User: The target is 2-amino-4-hydroxy-6-hydroxymethyldihydropteridine pyrophosphokinase from Pseudomonadota.

Target sequence: MSPPQSGYLLGIGSNINPVKNIGSIISLLLDHYPQLTLSRVLKIPPIGMNSQHDFLNVVVFIETNSSEADLKMICNAIEVQLGRDRNDPDRKHKDRPADLDILTKAQFPDDLDRPTNSITDEYFLYPLLEEIAAFLSGNSFSLTQTGVEITSDSLTFGQTATTINRDTGSSNKRII

Starting minibinder: GFEEILRALEEADGNPARHIDIQLSAYSQAINGELTLTPEELRRLADIMEKHSTDIAGDFRKLAQ

Predicted structure:
């Protein structure tokens, strides 16, 4: 039997140009981790009526032996890069073009039944966490919420859970 | 409709992830005009949602006003 897949679950969100920025986040993560497993991408409408912008959210599993500190440095660098790539320098706000949050260290299939509320307090991520755990464990799972398709360069994802593999034989990057 | 949402929430009792999935789907459809519920129906769903998430329940009650 293969050893369990060990790594980290990340919550990723954006409420500034979120289709573009979620695509950019995934592309940048693939530069560091050539295999990513993703949940579907969900649009979370404003809750509490004070928010003006929809969020797109996705849960990502990164199988890696990297330390949490090394992963955090990469996540922080991506957040900075995408904030600096804004062509509107007057907008340095609480709004997040990229929000990457390391939720927990995890391994699959062992963590299939791990309660979602032991992983995060962000209840809007709970369906995505169950979806990705089922996907990583080879189990079926269905959601009522419809995934959002993201198309960025050569990547297409977001409608369903999937695993993306980057061809690491090329150093070619593309920025729209 | 309302009855299908109510049944789905009842079946999801004890499953927080599925319960939240149904709540968010219903809320998104309601604010987008894809689901039309009476004020009474909105308040009944808000009561159920409050047991699992007070944030979404509050927004449902606002729709009922």
């Amino acid at each position: 039997m293969s050893p369990p897949q060990s790594g980290y679950l990340l919550g990723i969100g954006s409420n500034i140009n979120p289709v573009k920025n979620i695509g950019s986040i995934i592309s940048l993560l693939l530069d560091h981790y050539p295999q990513l497993t993703l949940s579907r991408v969900l649009k979370i409408p404003p809750i509490g009526m004070n928010s003006q912008h929809d969020f797109l959210n996705v849960v990502v599993f990164i199988e890696t032996n990297s330390s949490e500190a090394d992963l955090k440095m990469i996540c922080n660098a991506i957040e900075v890069q995408l904030g600096r790539d804004r062509n509107d320098p007057d907008r340095k706000h609480k709004d997040r073009p990229a929000d990457l949050d390391i939720l927990t260290k995890a391994q699959f299939p062992d963590d299939l039944d791990r309660p979602t509320n032991s992983i995060t307090d962000e209840y809007f991520l709970y369906p995505l966490l169950e979806e990705i755990a089922a996907f990583l464990s080879g189990n079926s799972f269905s959601l009522t919420q419809t995934g959002v398709e993201i198309t960025s360069d050569s990547l297409t994802f977001g409608q369903t859970a999937t695993t993306i593999n980057r061809d690491t034989g090329s150093s070619n990057k593309r920025i729209i | 409709g309302f009855e299908e949402i109510l049944r789905a929430l009842e079946e999801a009792d004890g499953n927080p992830a599925r319960h939240i999935d149904i709540q968010l789907s219903a809320y998104s459809q309601a604010i987008n005009g894809e689901l039309t519920l009476t004020p009474e129906e909105l308040r009944r769903l808000a009561d159920i949602m409050e047991k699992h998430s007070t944030d979404i329940a509050g927004d449902f009650r606002k729709l009922a006003q």

All structures, and all effects of mutations on binding, are computed rather than measured.

The first binder mutant is Y27W/D55I. Y27, in helix 2, rests on target P45 and I47, while D55, in helix 4, grazes target I47 and Y123. What happens?

Advisor: Predicted affinity holds steady, so the starting design remains the reference. W27 keeps target P45 but trades I47 for a hydrogen bond to the P46 backbone. I55 meets target I47 and Y123, and binder S53 also reaches that tyrosine. Gains and losses may cancel.

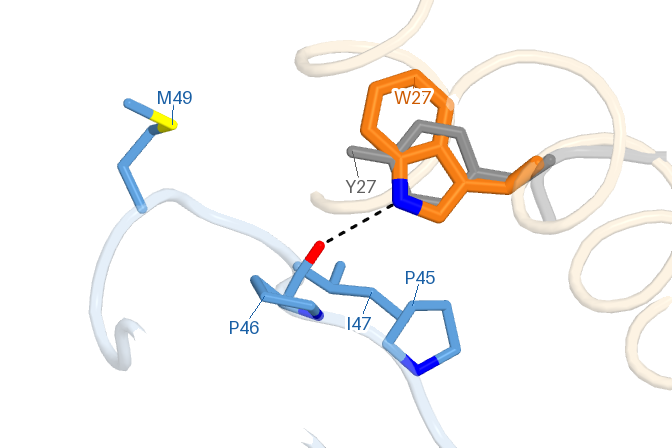
Y27W near target P45, P46, I47 and M49, with the old side chain gray, the new one orange and target residues blue. Only one of the repeated predictions is pictured each time, with dashes for its possible hydrogen bonds; the discussion ignores those that don't recur across predictions.

User: What about T54K, at a helix 4 position with no lasting target contact?

Advisor: Predicted affinity falls. The lysine makes no lasting contact either, so the interface offers no explanation.

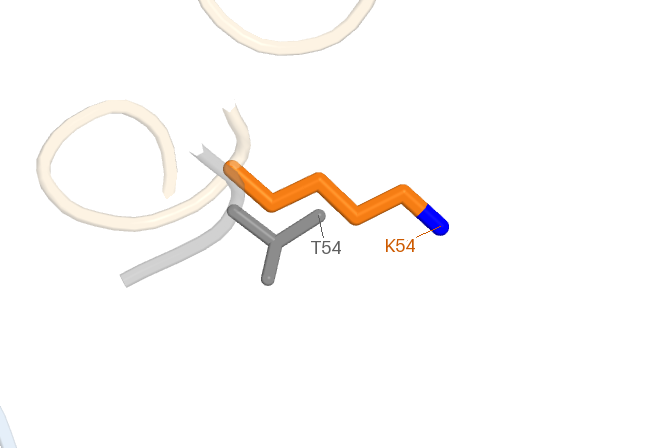
T54K, with no target residue close enough to show.

User: Suppose it is paired, as N15S/T54K? Loop residue N15 just brushes target E130.

Advisor: The pair is predicted to boost binding and becomes the reference. Since T54K alone is unfavorable, the comparison points to N15S, at least alongside K54. The contacts don't show why: S15 still only brushes target E130, and K54 stays off the target.

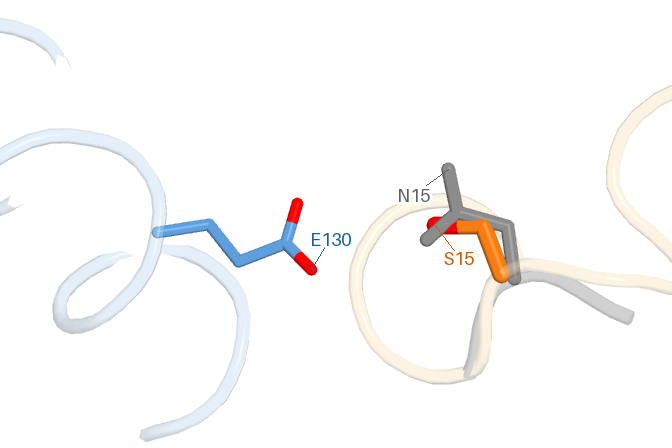
N15S beside target E130.

User: Staying at that light contact with target E130, what does S15D do?

Advisor: Predicted affinity falls sharply. The aspartate puts a negative charge close to the target glutamate, so repulsion is the likely cause.

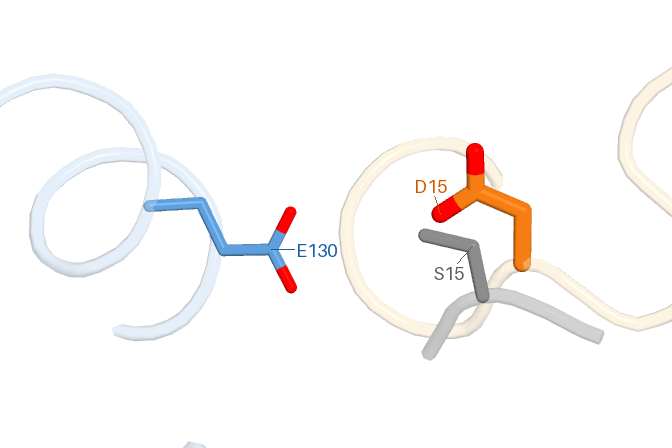
S15D beside target E130.

User: Binder P16, in helix 2, lies at the edge of target Y126. How does P16K fare?

Advisor: It is predicted to diminish binding greatly, and no reliable bound arrangement emerges. Proline restricts the backbone and often suits the start of a helix, so replacing it may unsettle helix 2.

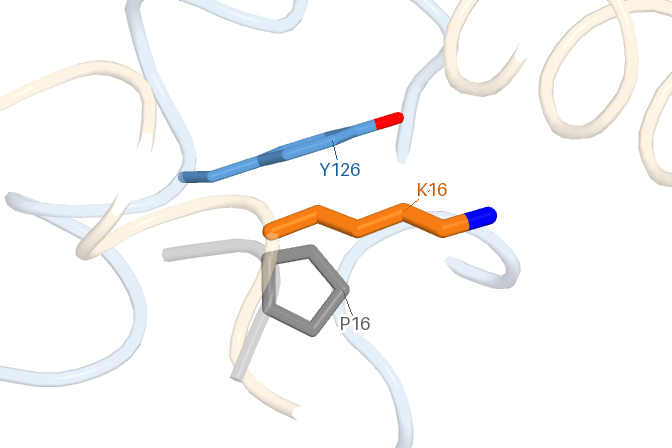
P16K overlaid on the reference pose, near target Y126.

User: And Y27F/S28R? In helix 2, Y27 lies against target P45 and I47, and S28 skims that same proline.

Advisor: Predicted affinity drops steeply, leaving the binder's placement uncertain. Phenylalanine removes only a hydroxyl, whereas arginine adds bulk and charge, so crowding at position 28 is plausible, though neither mutation is isolated.

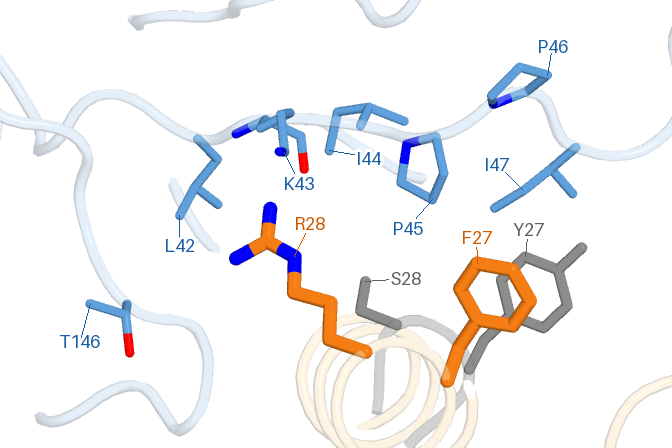
Y27F/S28R overlaid on the reference pose, with target L42 through I47 and T146.

User: Next is I20A/D59W. I20, in helix 2, sits on target Y123 and P127. D59, in helix 4, contacts target I47 and hydrogen-bonds to the G48 backbone.

Advisor: Predicted binding is essentially unchanged, and the reference stays. A20 keeps both partners, while W59 gives up the hydrogen bond and lies on target I44 and I47. Binder P16 and H52 gain target Y126 and Y123 respectively, but binder Y27 and I56 lose target I47. The new packing may offset the losses.

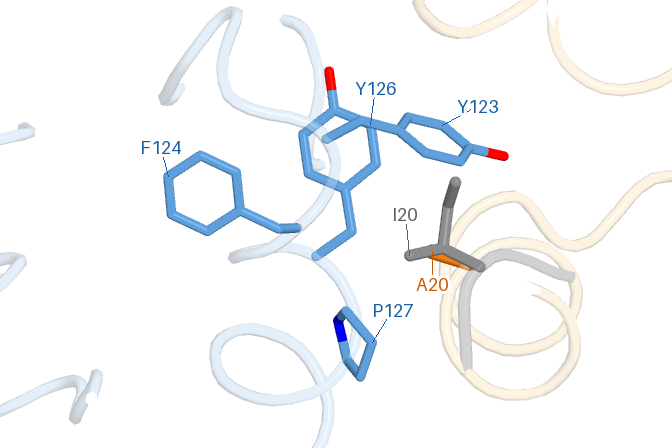
I20A among target Y123, F124, Y126 and P127.

User: What of I20F/S25T? It enlarges both the residue on target Y123 and P127 and a helix 2 serine touching target T144.

Advisor: A large fall in predicted affinity follows, with no dependable model of the complex. The phenyl ring may not fit, or the branched threonine may strain the helix; their effects cannot be separated.

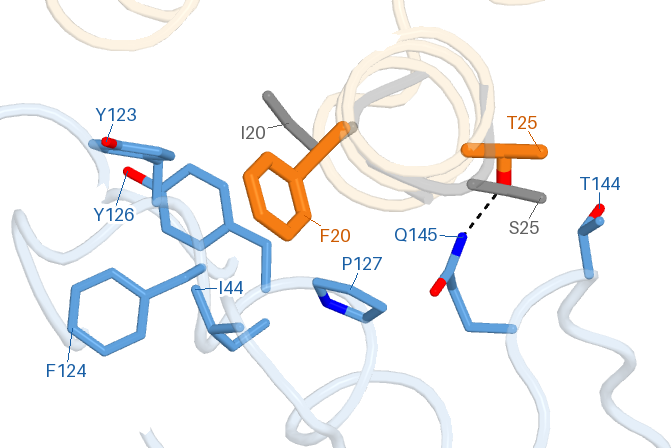
I20F/S25T with target I44, Y123, F124, Y126, P127, T144 and Q145.

User: How about P16I/D21E? P16 grazes target Y126. D21, also in helix 2, nestles against target P127, L143 and T144, and hydrogen-bonds to the backbones and side chains of T144 and Q145.

Advisor: This mutant is predicted to diminish binding severely, and its contacts cannot be trusted. Glutamate keeps the charge but may overshoot those hydrogen bonds. Losing the proline could also contribute.

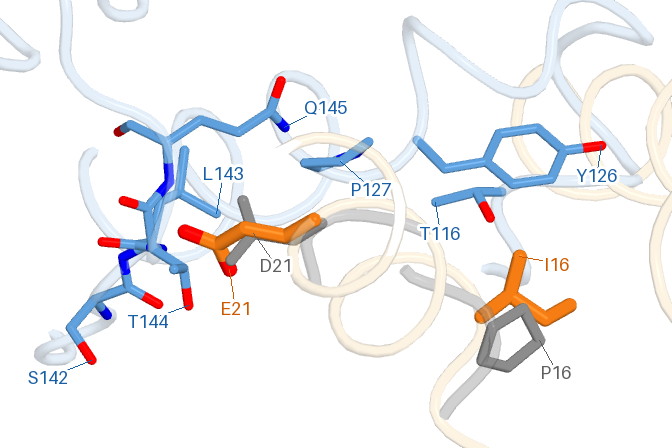
P16I/D21E overlaid on the reference pose, with target T116, Y126, P127 and S142 through Q145.

User: S15H/D21H replaces that same hydrogen-bonding aspartate, along with the serine near target E130. What is the result?

Advisor: Predicted affinity falls far below the reference, without a convincing binding mode. A histidine ring probably cannot reproduce the compact carboxylate's hydrogen bonds, although S15H may share the blame.

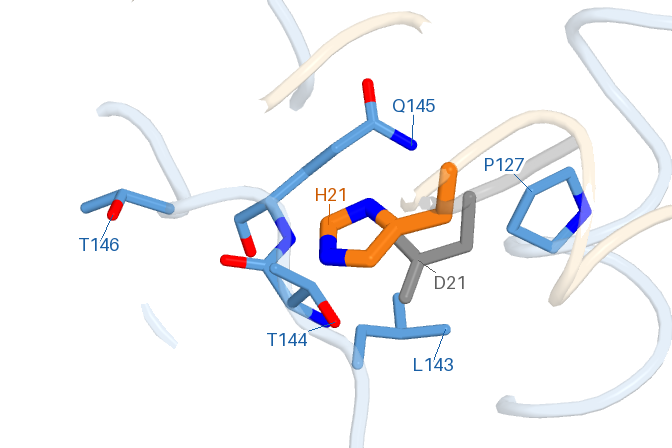
D21H overlaid on the reference pose, with target P127 and L143 through T146.

User: What does S28L/S53Q do? S28 hardly reaches target P45, and loop residue S53 leans on target Y123.

Advisor: It is predicted to diminish binding substantially. L28 now packs against target P45 and Q53 retains target Y123, but binder I31 loses that proline, and binder D59 loses both target I47 and the G48 hydrogen bond. The added bulk may push the binder off this target loop.

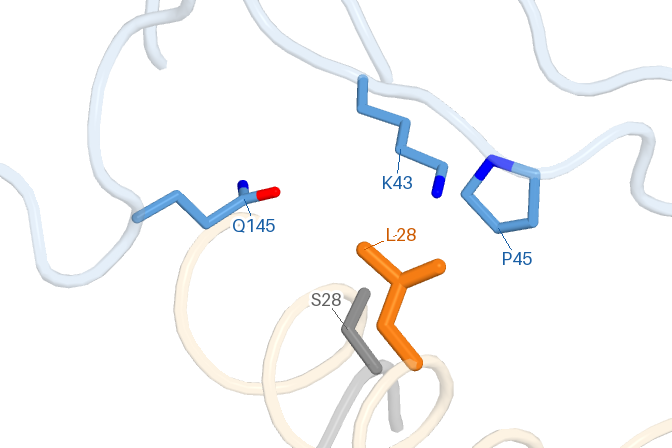
S28L near target K43, P45 and Q145.

User: Binder I48, in helix 3, has no persistent contact with the target. Does I48V matter?

Advisor: Predicted affinity rises, making this the new reference. V48 also stays off the target, but binder P16 now settles against target Y126. The smaller side chain might adjust how the helices fit together, though the contacts don't establish that.

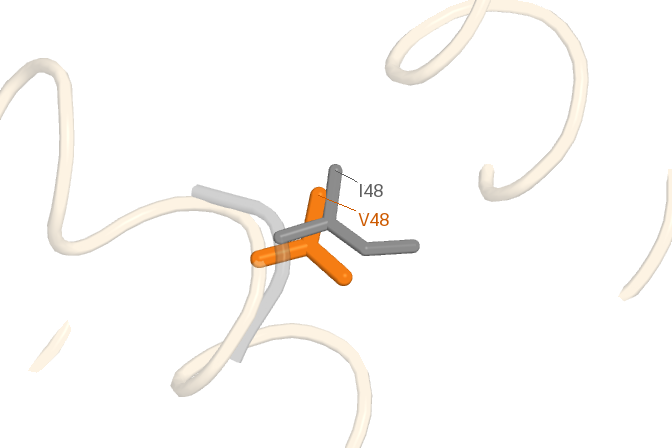
I48V, with no target residue close enough to show.

User: In helix 4, D55 now rests on target Y123, and I56 on target I47 and Y123. What happens with D55R/I56V?

Advisor: Predicted affinity falls a long way, and the binder shifts. R55 has no stable partner, and V56 merely grazes target N117. Binder S53 loses target Y123, while binder D59 loses target I47 and G48. Charge reversal, reduced hydrophobic packing or both may dislodge helix 4.

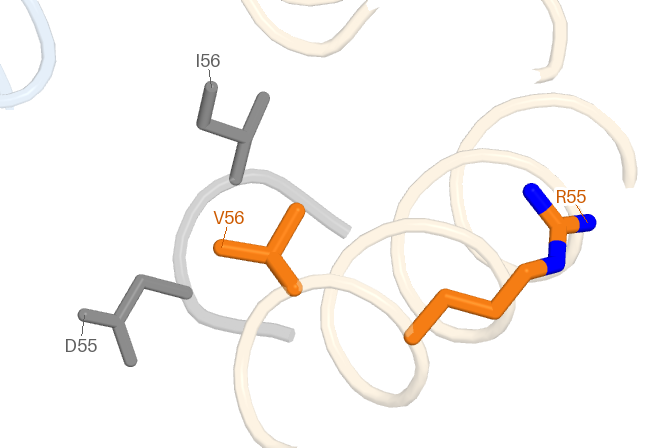
D55R/I56V, with the reference binder overlaid on the mutant's pose and no target residue close enough to show.

User: And A17T, where helix 2 meets target Y126 and E130?

Advisor: That is predicted to diminish binding strongly, with no well-defined complex. Alanine probably fits a space too tight for threonine, which is also less suited to helices.

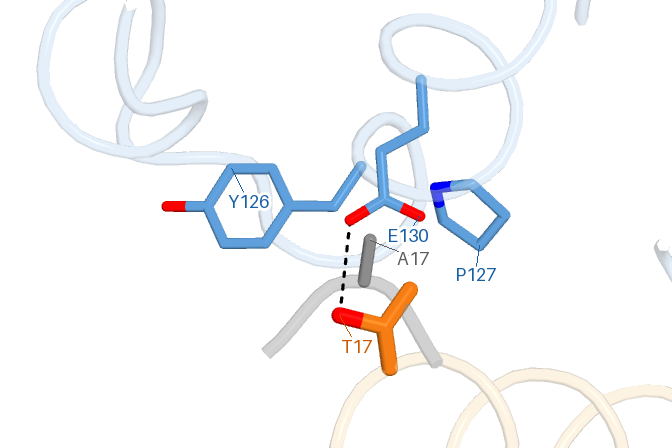
A17T beside target Y126, P127 and E130.

User: What about D21L alone, replacing the aspartate bonded to target T144 and Q145?

Advisor: Predicted affinity plunges, and the binder cannot be placed reliably. Leucine has a similar shape, but its side chain cannot hydrogen-bond. With the glutamate and histidine mutants, this suggests the site needs both aspartate's polarity and its short reach.

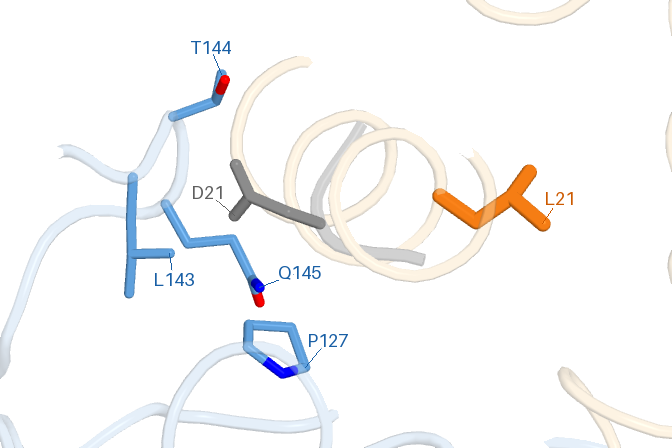
D21L overlaid on the reference pose, with target P127, L143, T144 and Q145.

User: How does Y27F/I56V compare? Y27 covers target P45 and I47, and I56 bridges target I47 and Y123.

Advisor: Predicted affinity is about level, so the reference stands. Both smaller residues keep their partners, suggesting the hydroxyl and methyl groups are dispensable. This casts suspicion on S28R and D55R in the earlier pairs, without isolating either.

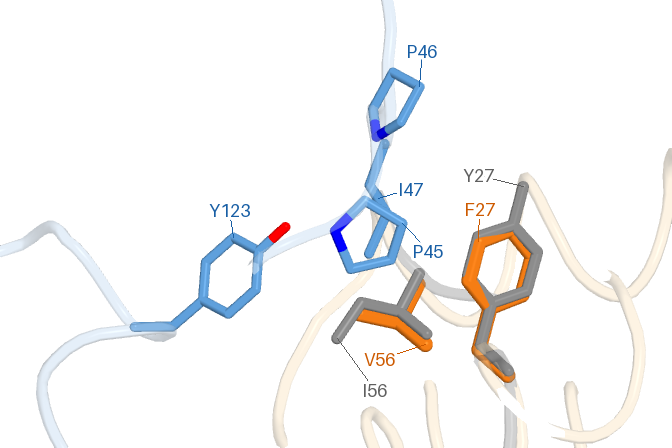
Y27F/I56V with target P45, P46, I47 and Y123.

User: And S53Q/D59E? S53 touches target Y123, while D59 holds target I47 and the G48 backbone.

Advisor: Together they are predicted to boost binding, and the mutant becomes the reference. Q53 and E59 preserve those contacts, including the hydrogen bond, though binder P16 eases off target Y126. Longer side chains may reach the same partners more comfortably, but neither mutation can be credited alone.

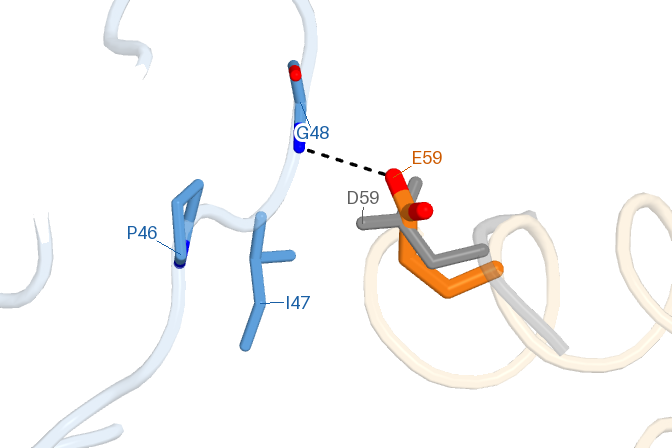
D59E beside target P46, I47 and G48.

User: Which design is best overall, and what does this target want?

Advisor: The best carries N15S/I48V/S53Q/T54K/D59E. Its predicted affinity is far above that of the start, and its interface is modelled with confidence.

Final sequence: GFEEILRALEEADGSPARHIDIQLSAYSQAINGELTLTPEELRRLADVMEKHQKDIAGEFRKLAQ

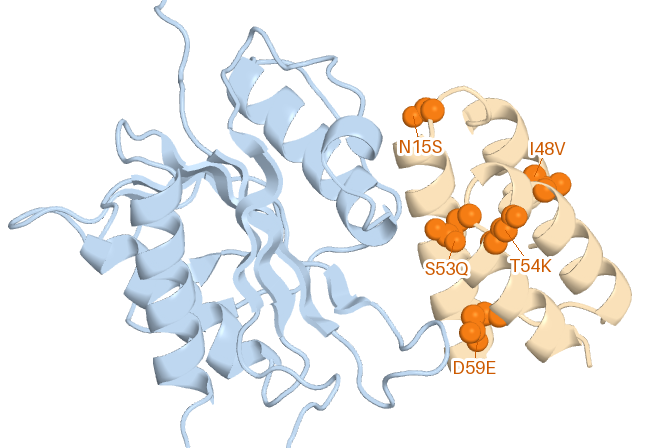
The final complex, with the target pale blue, the binder pale orange and side chains that differ from the start as orange spheres.

In binder helix 2, the predictions favor a small A17 against target Y126 and E130, and an aspartate at 21 to hydrogen-bond with target T144 and Q145, with S25 alongside. Hydrophobic residues complete that face: I20 on target Y123 and P127, L24 on target F124 and Q145, an aromatic ring at 27 on target P45 and I47, and I31 on target P45.

Around helix 4, they favor Q53 and D55 on target Y123, a branched hydrophobic residue at 56 between target I47 and Y123, and E59, paired with Q53, bonding to the target G48 backbone. Outside the main contacts, they favor keeping binder S15, P16 and V48.

They argue against negative charge at binder position 15, lysine at 16, threonine at 17 and replacing D21. Bulky residues at 20 or 28 and arginine at 55 also look risky, though that evidence comes only from double mutants.